A protein that covers a stretch of strand has two chemical problems to solve: backbone groups need hydrogen-bond partners, and the greasy side chains around them need a snug cover that traps no unpaired charge. The target posing them here is a cobalamin B12-binding domain-containing protein (McmA2) from environmental samples, possibly just one domain of it. All structures and outcomes below are computed, and none has been confirmed by experiment.

Target sequence: MGGHEVVYTGLRKTPAEIVRATMDEDAAALGLSTLSGAHDVLIPAICQGLLDEGLSGILVFAGGIIPASDRSALHDLGIRAIFGPGTKTSEILDFLNEVSSRKDSGEPVGVGESSKWRWE

Starting minibinder, 63 residues: SRKMEVLKMAIDNFLEPERELIAEEKVGGVVVMIIKEDEDGKDVTVTVYSAEGERREFRSNPN

Predicted starting complex, target first:
Amino acid sequence: MGGHEVVYTGLRKTPAEIVRATMDEDAAALGLSTLSGAHDVLIPAICQGLLDEGLSGILVFAGGIIPASDRSALHDLGIRAIFGPGTKTSEILDFLNEVSSRKDSGEPVGVGESSKWRWE
Amino acid sequence: SRKMEVLKMAIDNFLEPERELIAEEKVGGVVVMIIKEDEDGKDVTVTVYSAEGERREFRSNPN
């Protein structure tokens, strides 16, 4: 007999679900913003999940409330930009335009690619 | 352009919780912004998941 699927609205996305969505959308870039310290657990798990799935070419940027002392660790994960509180939309647009320019020039921008480039 | 307008709308949505938190001191999970470009780079589809998991989609090409 026909089945039915229970659809959950999803109150929070797990790292695996975020990686899955990134794959399913065939994404070029992934932005992650946190307001509650998720950067120390969830963001690293997402980045590792991307690498585990062979998605090293995905551009990853972060935002929200991220203490200055934690930013070097996020950059070491391959995150190319960190946008703190009060970031204007134009700043992120400028960053995305720079990413496009670098990709057109053959420069690596992905989370798992060998590069020391970071915005700002 | 349409692509830039869509990116602006999606980025505004991505930043909205931070702007609201300053006013209300709320806490939450992770806001996720997924950017997909078409093969020509002329069109973009951006998906934003709120910290509560609500999905919104912004397309520069309605097809």

The binder's first strand pairs with the target's backbone at Ala28, Ala29, Gly31 and Ser33. Its helix lies against target Thr89, Ile92 and Leu93 and reaches toward Leu35. Every swap is made in the binder and judged against the best design so far.

## Trial 1: L7M

What happens when Leu7, in the binder's helix, becomes methionine? Predicted binding is unchanged. Both side chains only graze target Leu93 and Leu96, so one medium-sized hydrophobic residue appears to serve as well as the other. Leucine stays.

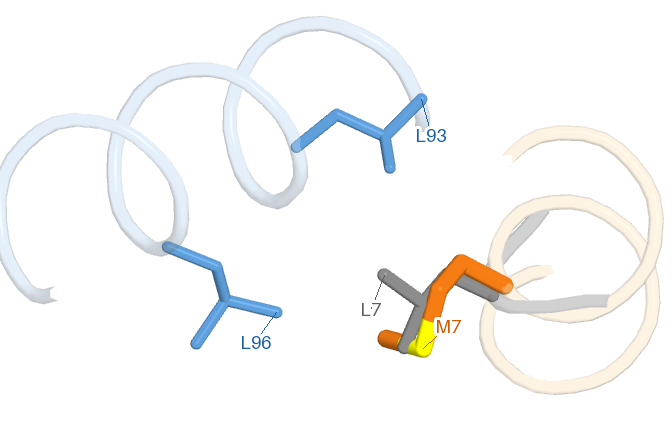
L7M beside target Leu93 and Leu96, with the old side chain gray, the new one orange and target residues blue. Only one of the repeated predictions is pictured each time, with dashes for its possible hydrogen bonds; the text follows the consensus of the predictions, so the two can differ.

## Trial 2: L7G

And if the same leucine becomes glycine? The design is predicted to bind more weakly, and the swap is dropped. The light touch on target Leu93 and Leu96 disappears, and binder Phe14 loses target Ile92. Since methionine is tolerated, the likely cost is the missing side chain, along with glycine's tendency to loosen a helix.

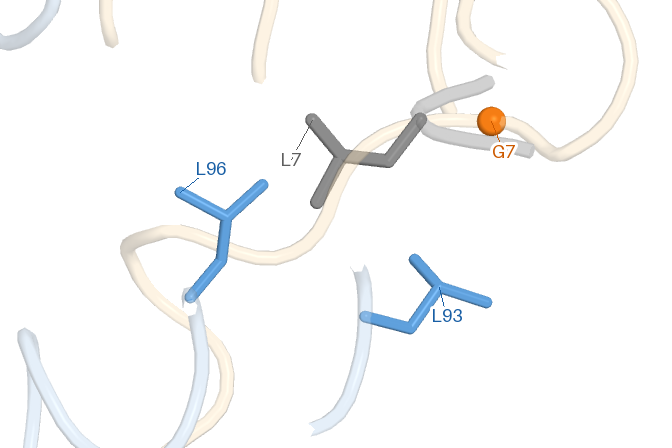
L7G with target Leu93 and Leu96.

## Trial 3: Y49Q+A51Q

How does the binder fare with glutamines replacing Tyr49 in its second strand and Ala51 in the following loop? Predicted affinity holds steady. Gln49 rests against target Lys13 as the tyrosine did, and Gln51, like the alanine, just brushes target Arg12. The aromatic ring seems dispensable, at least in this combination. Neither swap is kept.

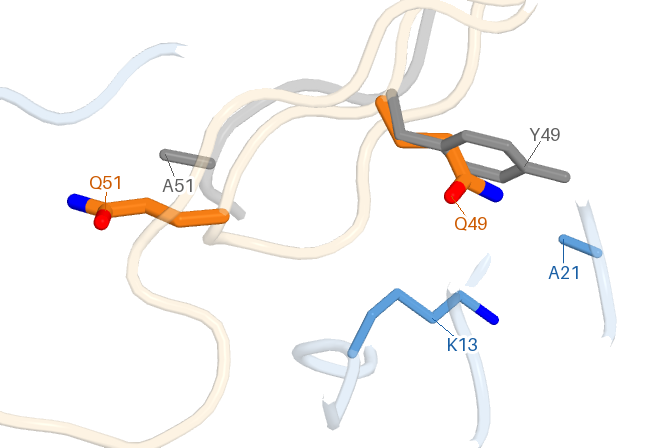
Y49Q+A51Q with target Lys13 and Ala21.

## Trial 4: L21M

What does methionine do in place of Leu21, late in the helix? Predicted binding is improved, making this the best design so far. The leucine leaned on target Leu35, yet the methionine has no consistent partner in this model. Elsewhere, binder Gly29 and Gly53 gain backbone hydrogen bonds to target Thr34 and Thr9, and binder Lys36 meets target Asp26, while binder Gly28 loses its bond to target Ser36. The flexible side chain may let the binder settle differently, though some of these shifts also accompany swaps that bring no gain.

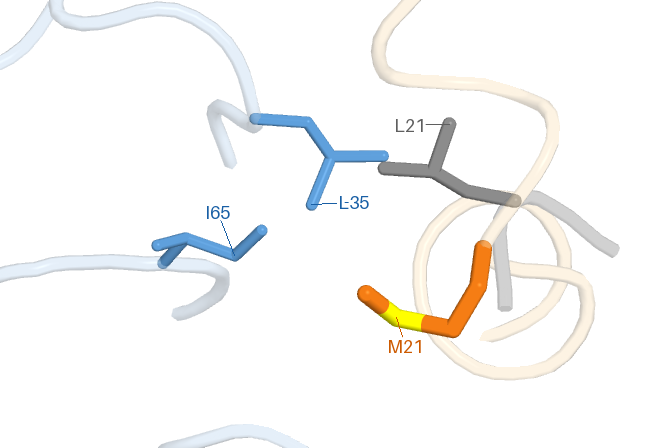
L21M with target Leu35 and Ile65.

## Trial 5: E24K

What follows from reversing the charge of Glu24, at the helix's end? The design is about as likely to bind as before, by the model. Neither side chain engages the target, which may explain the indifference, although binder Gly53 and Arg55 lose backbone hydrogen bonds to target Thr9 and Val7. Glutamate is retained.

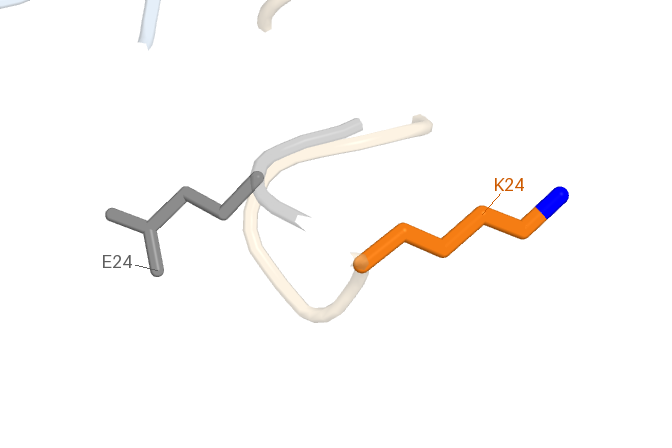
E24K, with the old binder laid onto the new pose and no target residue near enough to draw.

## Trial 6: K8R+E25D

What comes of two charge-preserving swaps, Lys8 to arginine in the helix and Glu25 to aspartate in the loop after it? The pair is computed to be favorable, and both are carried forward. Arg8 lies against target Thr89 and Leu93 just as the lysine did, while binder position 25 stays clear of the target. The contacts do not explain the gain, and neither swap can be credited alone.

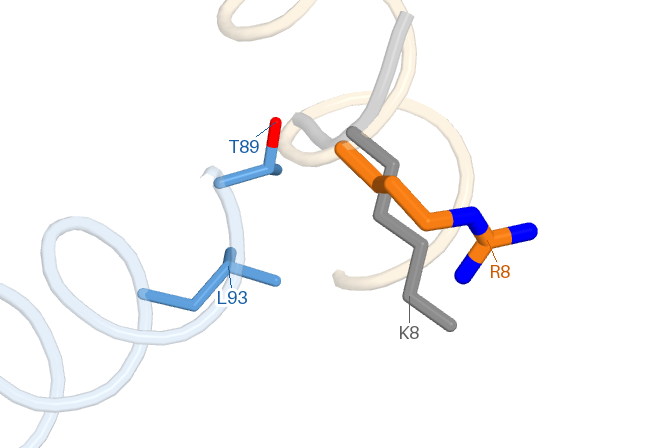
K8R with target Thr89 and Leu93.

## Trial 7: E20R

How does arginine compare with Glu20 in the helix? Predicted affinity decreases, so glutamate stays. Neither residue makes lasting contact with the target, and the only new contact, binder Glu52 against target Tyr8, offers no explanation. The charge reversal might disturb the binder's own electrostatics.

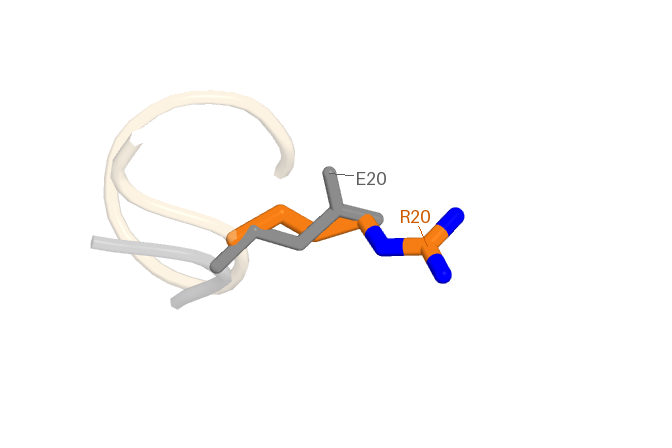
E20R, with no target residue near enough to draw.

## Trial 8: P17S

What if Pro17, within the helix, becomes serine? The binder is predicted to bind much more tightly, and this becomes the best design so far. Proline only skimmed target Leu35, and serine has no regular partner. Its neighbors gain instead: binder Glu18 now lies against target Ser33 and hydrogen-bonds to it, and binder Leu15 reaches target Thr89. In exchange, binder Met4 leaves target Leu93, and binder Phe14 and Val30 leave target Leu32. Proline lacks the backbone NH that a helix uses for hydrogen bonding, so replacing it plausibly lets the helix seat better.

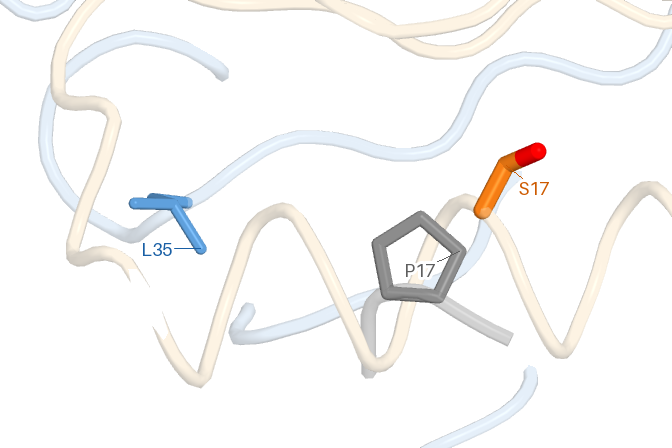
P17S with target Leu35.

## Trial 9: K36Y

What is the effect of tyrosine for Lys36, in the first strand? Predicted binding stays level, and lysine remains. The ring lies against target Asp26 as the lysine did, which suggests that a positive charge matters little here, even next to an acid.

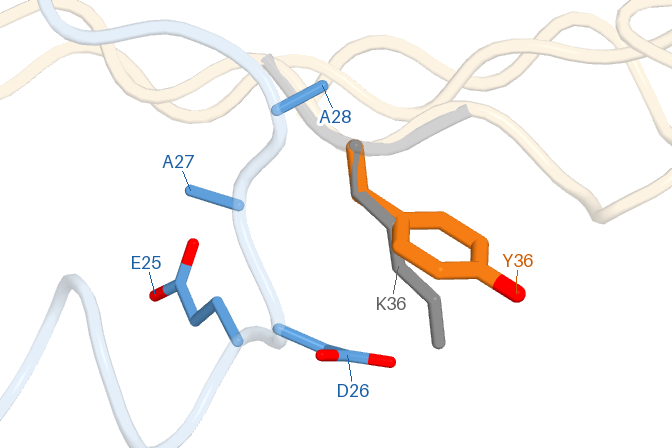
K36Y with target Glu25, Asp26, Ala27 and Ala28.

## Trial 10: G53F

What happens when Gly53, in the third strand, becomes phenylalanine? The swap is computed to be unfavorable and is discarded. Glycine had no stable contact, whereas the ring reaches target Pro15 and Leu42. However, binder Val30, Ile34 and Lys36 lose target Ile18, Thr22 and Asp26, respectively. Accommodating the rigid ring may shift the first strand, costing more than the new contacts return.

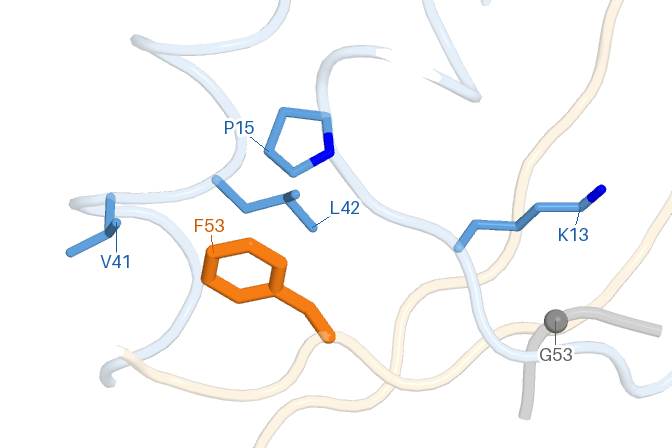
G53F with target Lys13, Pro15, Val41 and Leu42, the old binder laid onto the new pose.

## Trial 11: M33E

How does glutamate fare in place of Met33, in the middle of the first strand? The design is far less likely to bind, by the model, and methionine stays. The backbone hydrogen bond with target Gly31 survives, but binder Val30 loses target Ile18 and binder Ile34 loses target Ala27. The side chain sits near target Gly31 and Phe61, neither of which can balance a charge, so the probable penalty is stripping water from a carboxylate in nonpolar surroundings.

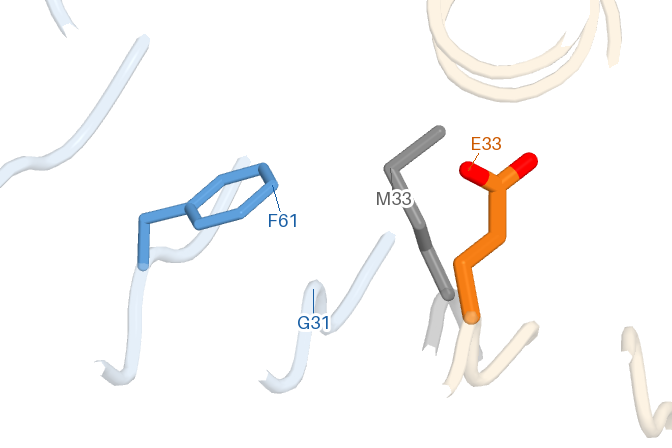
M33E with target Gly31 and Phe61.

## Trial 12: K36H

What about histidine at binder position 36? Predicted affinity is essentially the same. Histidine keeps the lysine's contact with target Asp26 and adds hydrogen bonds to the backbone of target Glu25 and Asp26. Those bonds may simply replace ones to water, leaving little net benefit. The swap is not adopted.

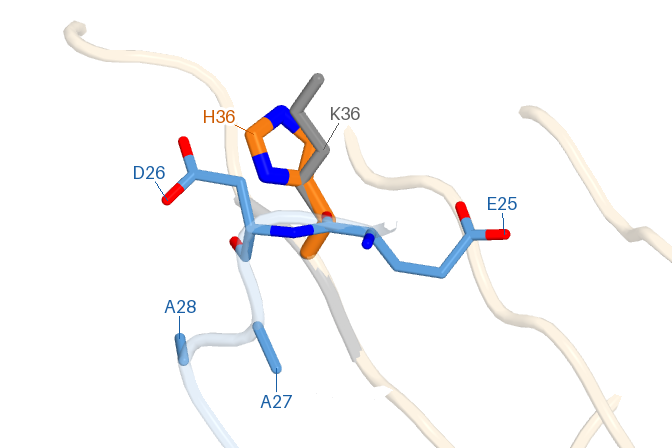
K36H with target Glu25, Asp26, Ala27 and Ala28.

## Trial 13: E37Q

What does neutralizing Glu37, in the first strand, do? The swap is computed to be neutral, and glutamate is kept. The acid was only fleetingly near target Ser100 and Lys103, and glutamine lets go of both, while binder Lys36 picks up target Glu25. Any attraction to the target's lysine seems to count for little.

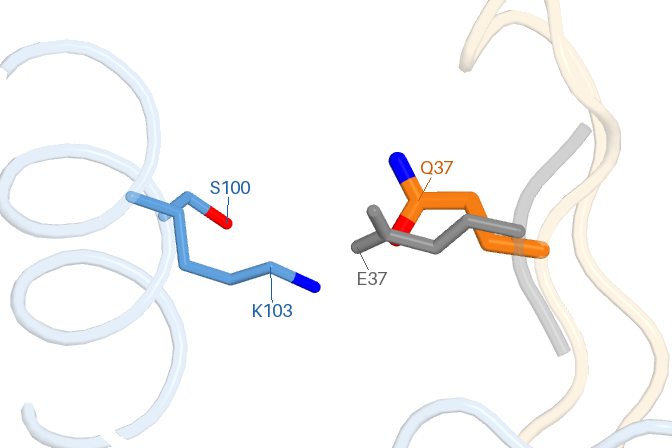
E37Q with target Ser100 and Lys103.

## Trial 14: V32E+G53L

What results from glutamate for Val32 in the first strand, together with leucine for Gly53? Predicted binding is unchanged, so neither is taken up. Glu32 keeps the valine's contact with target Ile18, gives up target Leu32 and forms a salt bridge with target Lys13. Leu53 settles against target Leu11, Arg12 and Lys13, where glycine had no hold. Unlike Glu33, this acid finds a countercharge, which may be why it is tolerated, but the two swaps could also offset each other.

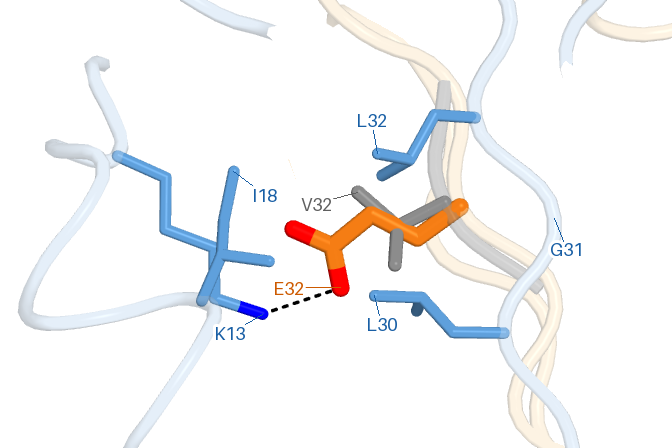
V32E with target Lys13, Ile18, Leu30, Gly31 and Leu32.

## Trial 15: K36F

How does phenylalanine compare with binder Lys36? The model finds binding neither more nor less likely, and lysine stays. The ring takes over the contact with target Asp26, while binder Val30 trades target Ile18 for Leu32. With lysine, tyrosine, histidine and phenylalanine all alike, this position appears to need neither charge nor side-chain hydrogen bonds.

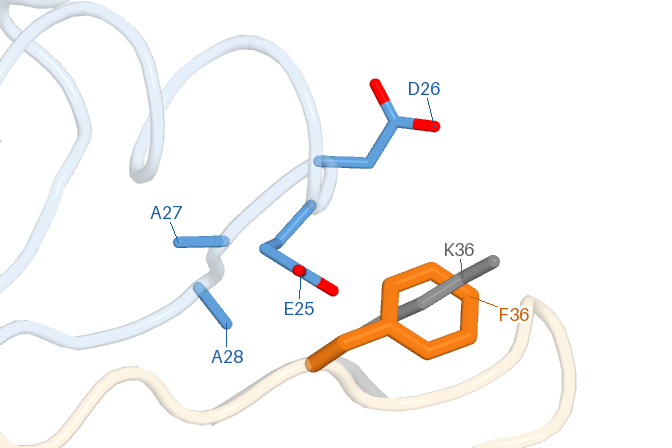
K36F with target Glu25, Asp26, Ala27 and Ala28.

## Trial 16: G29T

What if Gly29, in the loop before the first strand, becomes threonine? Predicted affinity hardly moves. Glycine lightly met target Ser33, Thr34, Leu35 and Leu42; threonine leans on target Arg12 and makes a backbone hydrogen bond to target Thr34. Next door, binder Val30 gains target Leu32 but loses Ile18, Thr34 and Leu42, so gains and losses may cancel. Glycine is retained.

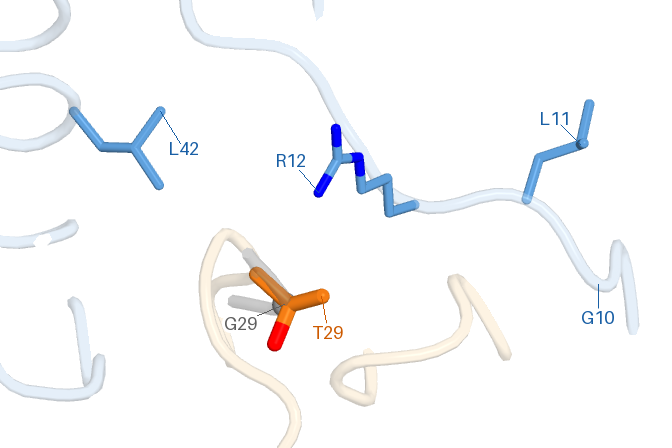
G29T with target Gly10, Leu11, Arg12 and Leu42.

## Trial 17: I22V+V27L

What comes of shortening Ile22 to valine in the helix while lengthening Val27 to leucine in the loop? The design is predicted to bind about as tightly as before, and the pair is left out. Val22 still covers target Leu35 and Ile65, and Leu27 grazes target Leu35 as the valine did. This hydrophobic patch seems to accept small changes in size.

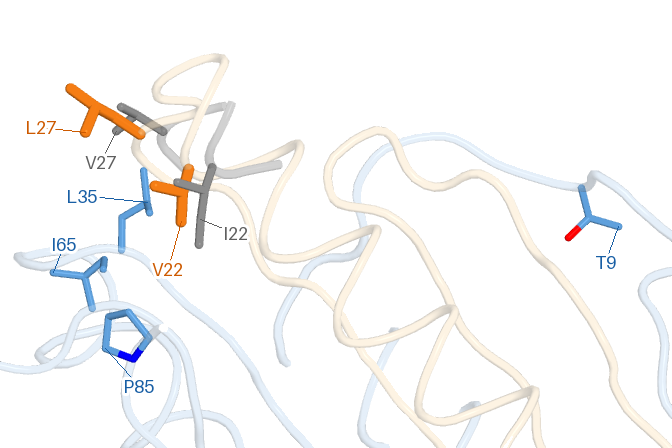
I22V+V27L with target Thr9, Leu35, Ile65 and Pro85.

## The resulting design

The overall best is the design from trial 8, carrying K8R+P17S+L21M+E25D. It is predicted to bind much more tightly than the start, with a confidently modelled interface in which binder Met21 now rests against target Ser33, Thr34 and Leu35.

Final sequence: SRKMEVLRMAIDNFLESEREMIAEDKVGGVVVMIIKEDEDGKDVTVTVYSAEGERREFRSNPN

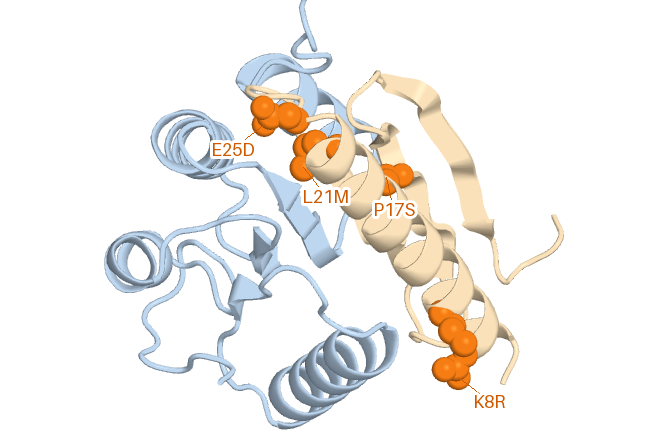
The whole final complex, with the target pale blue, the binder pale orange and side chains that differ from the start as orange spheres.

## What this target wants from a binder

The predictions favor a paired strand flanked by hydrophobic side chains. Binder Val31, Met33 and Ile35 hydrogen-bond to the target's backbone at Ser33, Gly31, Ala29 and Ala28, while binder Val30, Val32 and Ile34 cover the surface around target Ile18, Ala21 and Leu32. Position 33 is best kept nonpolar.

In the helix, binder Ile11 and Leu15 supply aliphatic bulk near target Thr89 and Ile92, Phe14 meets target Phe61, and Ile22 covers target Leu35 and Ile65. Binder Asp12 and Glu18 hydrogen-bond to target Thr89 and Ser33, and binder Arg55 forms a salt bridge with target Glu25. Most of these roles are read from the modelled structure and were not tested by swaps.

The model prefers serine over proline at binder position 17, methionine at 21, and Arg8 with Asp25 as a pair. Position 36 accepts varied side chains, and the charge at 24 or 37 matters little. The predictions argue against glycine at 7, arginine at 20, phenylalanine at 53 and, most strongly, glutamate at 33.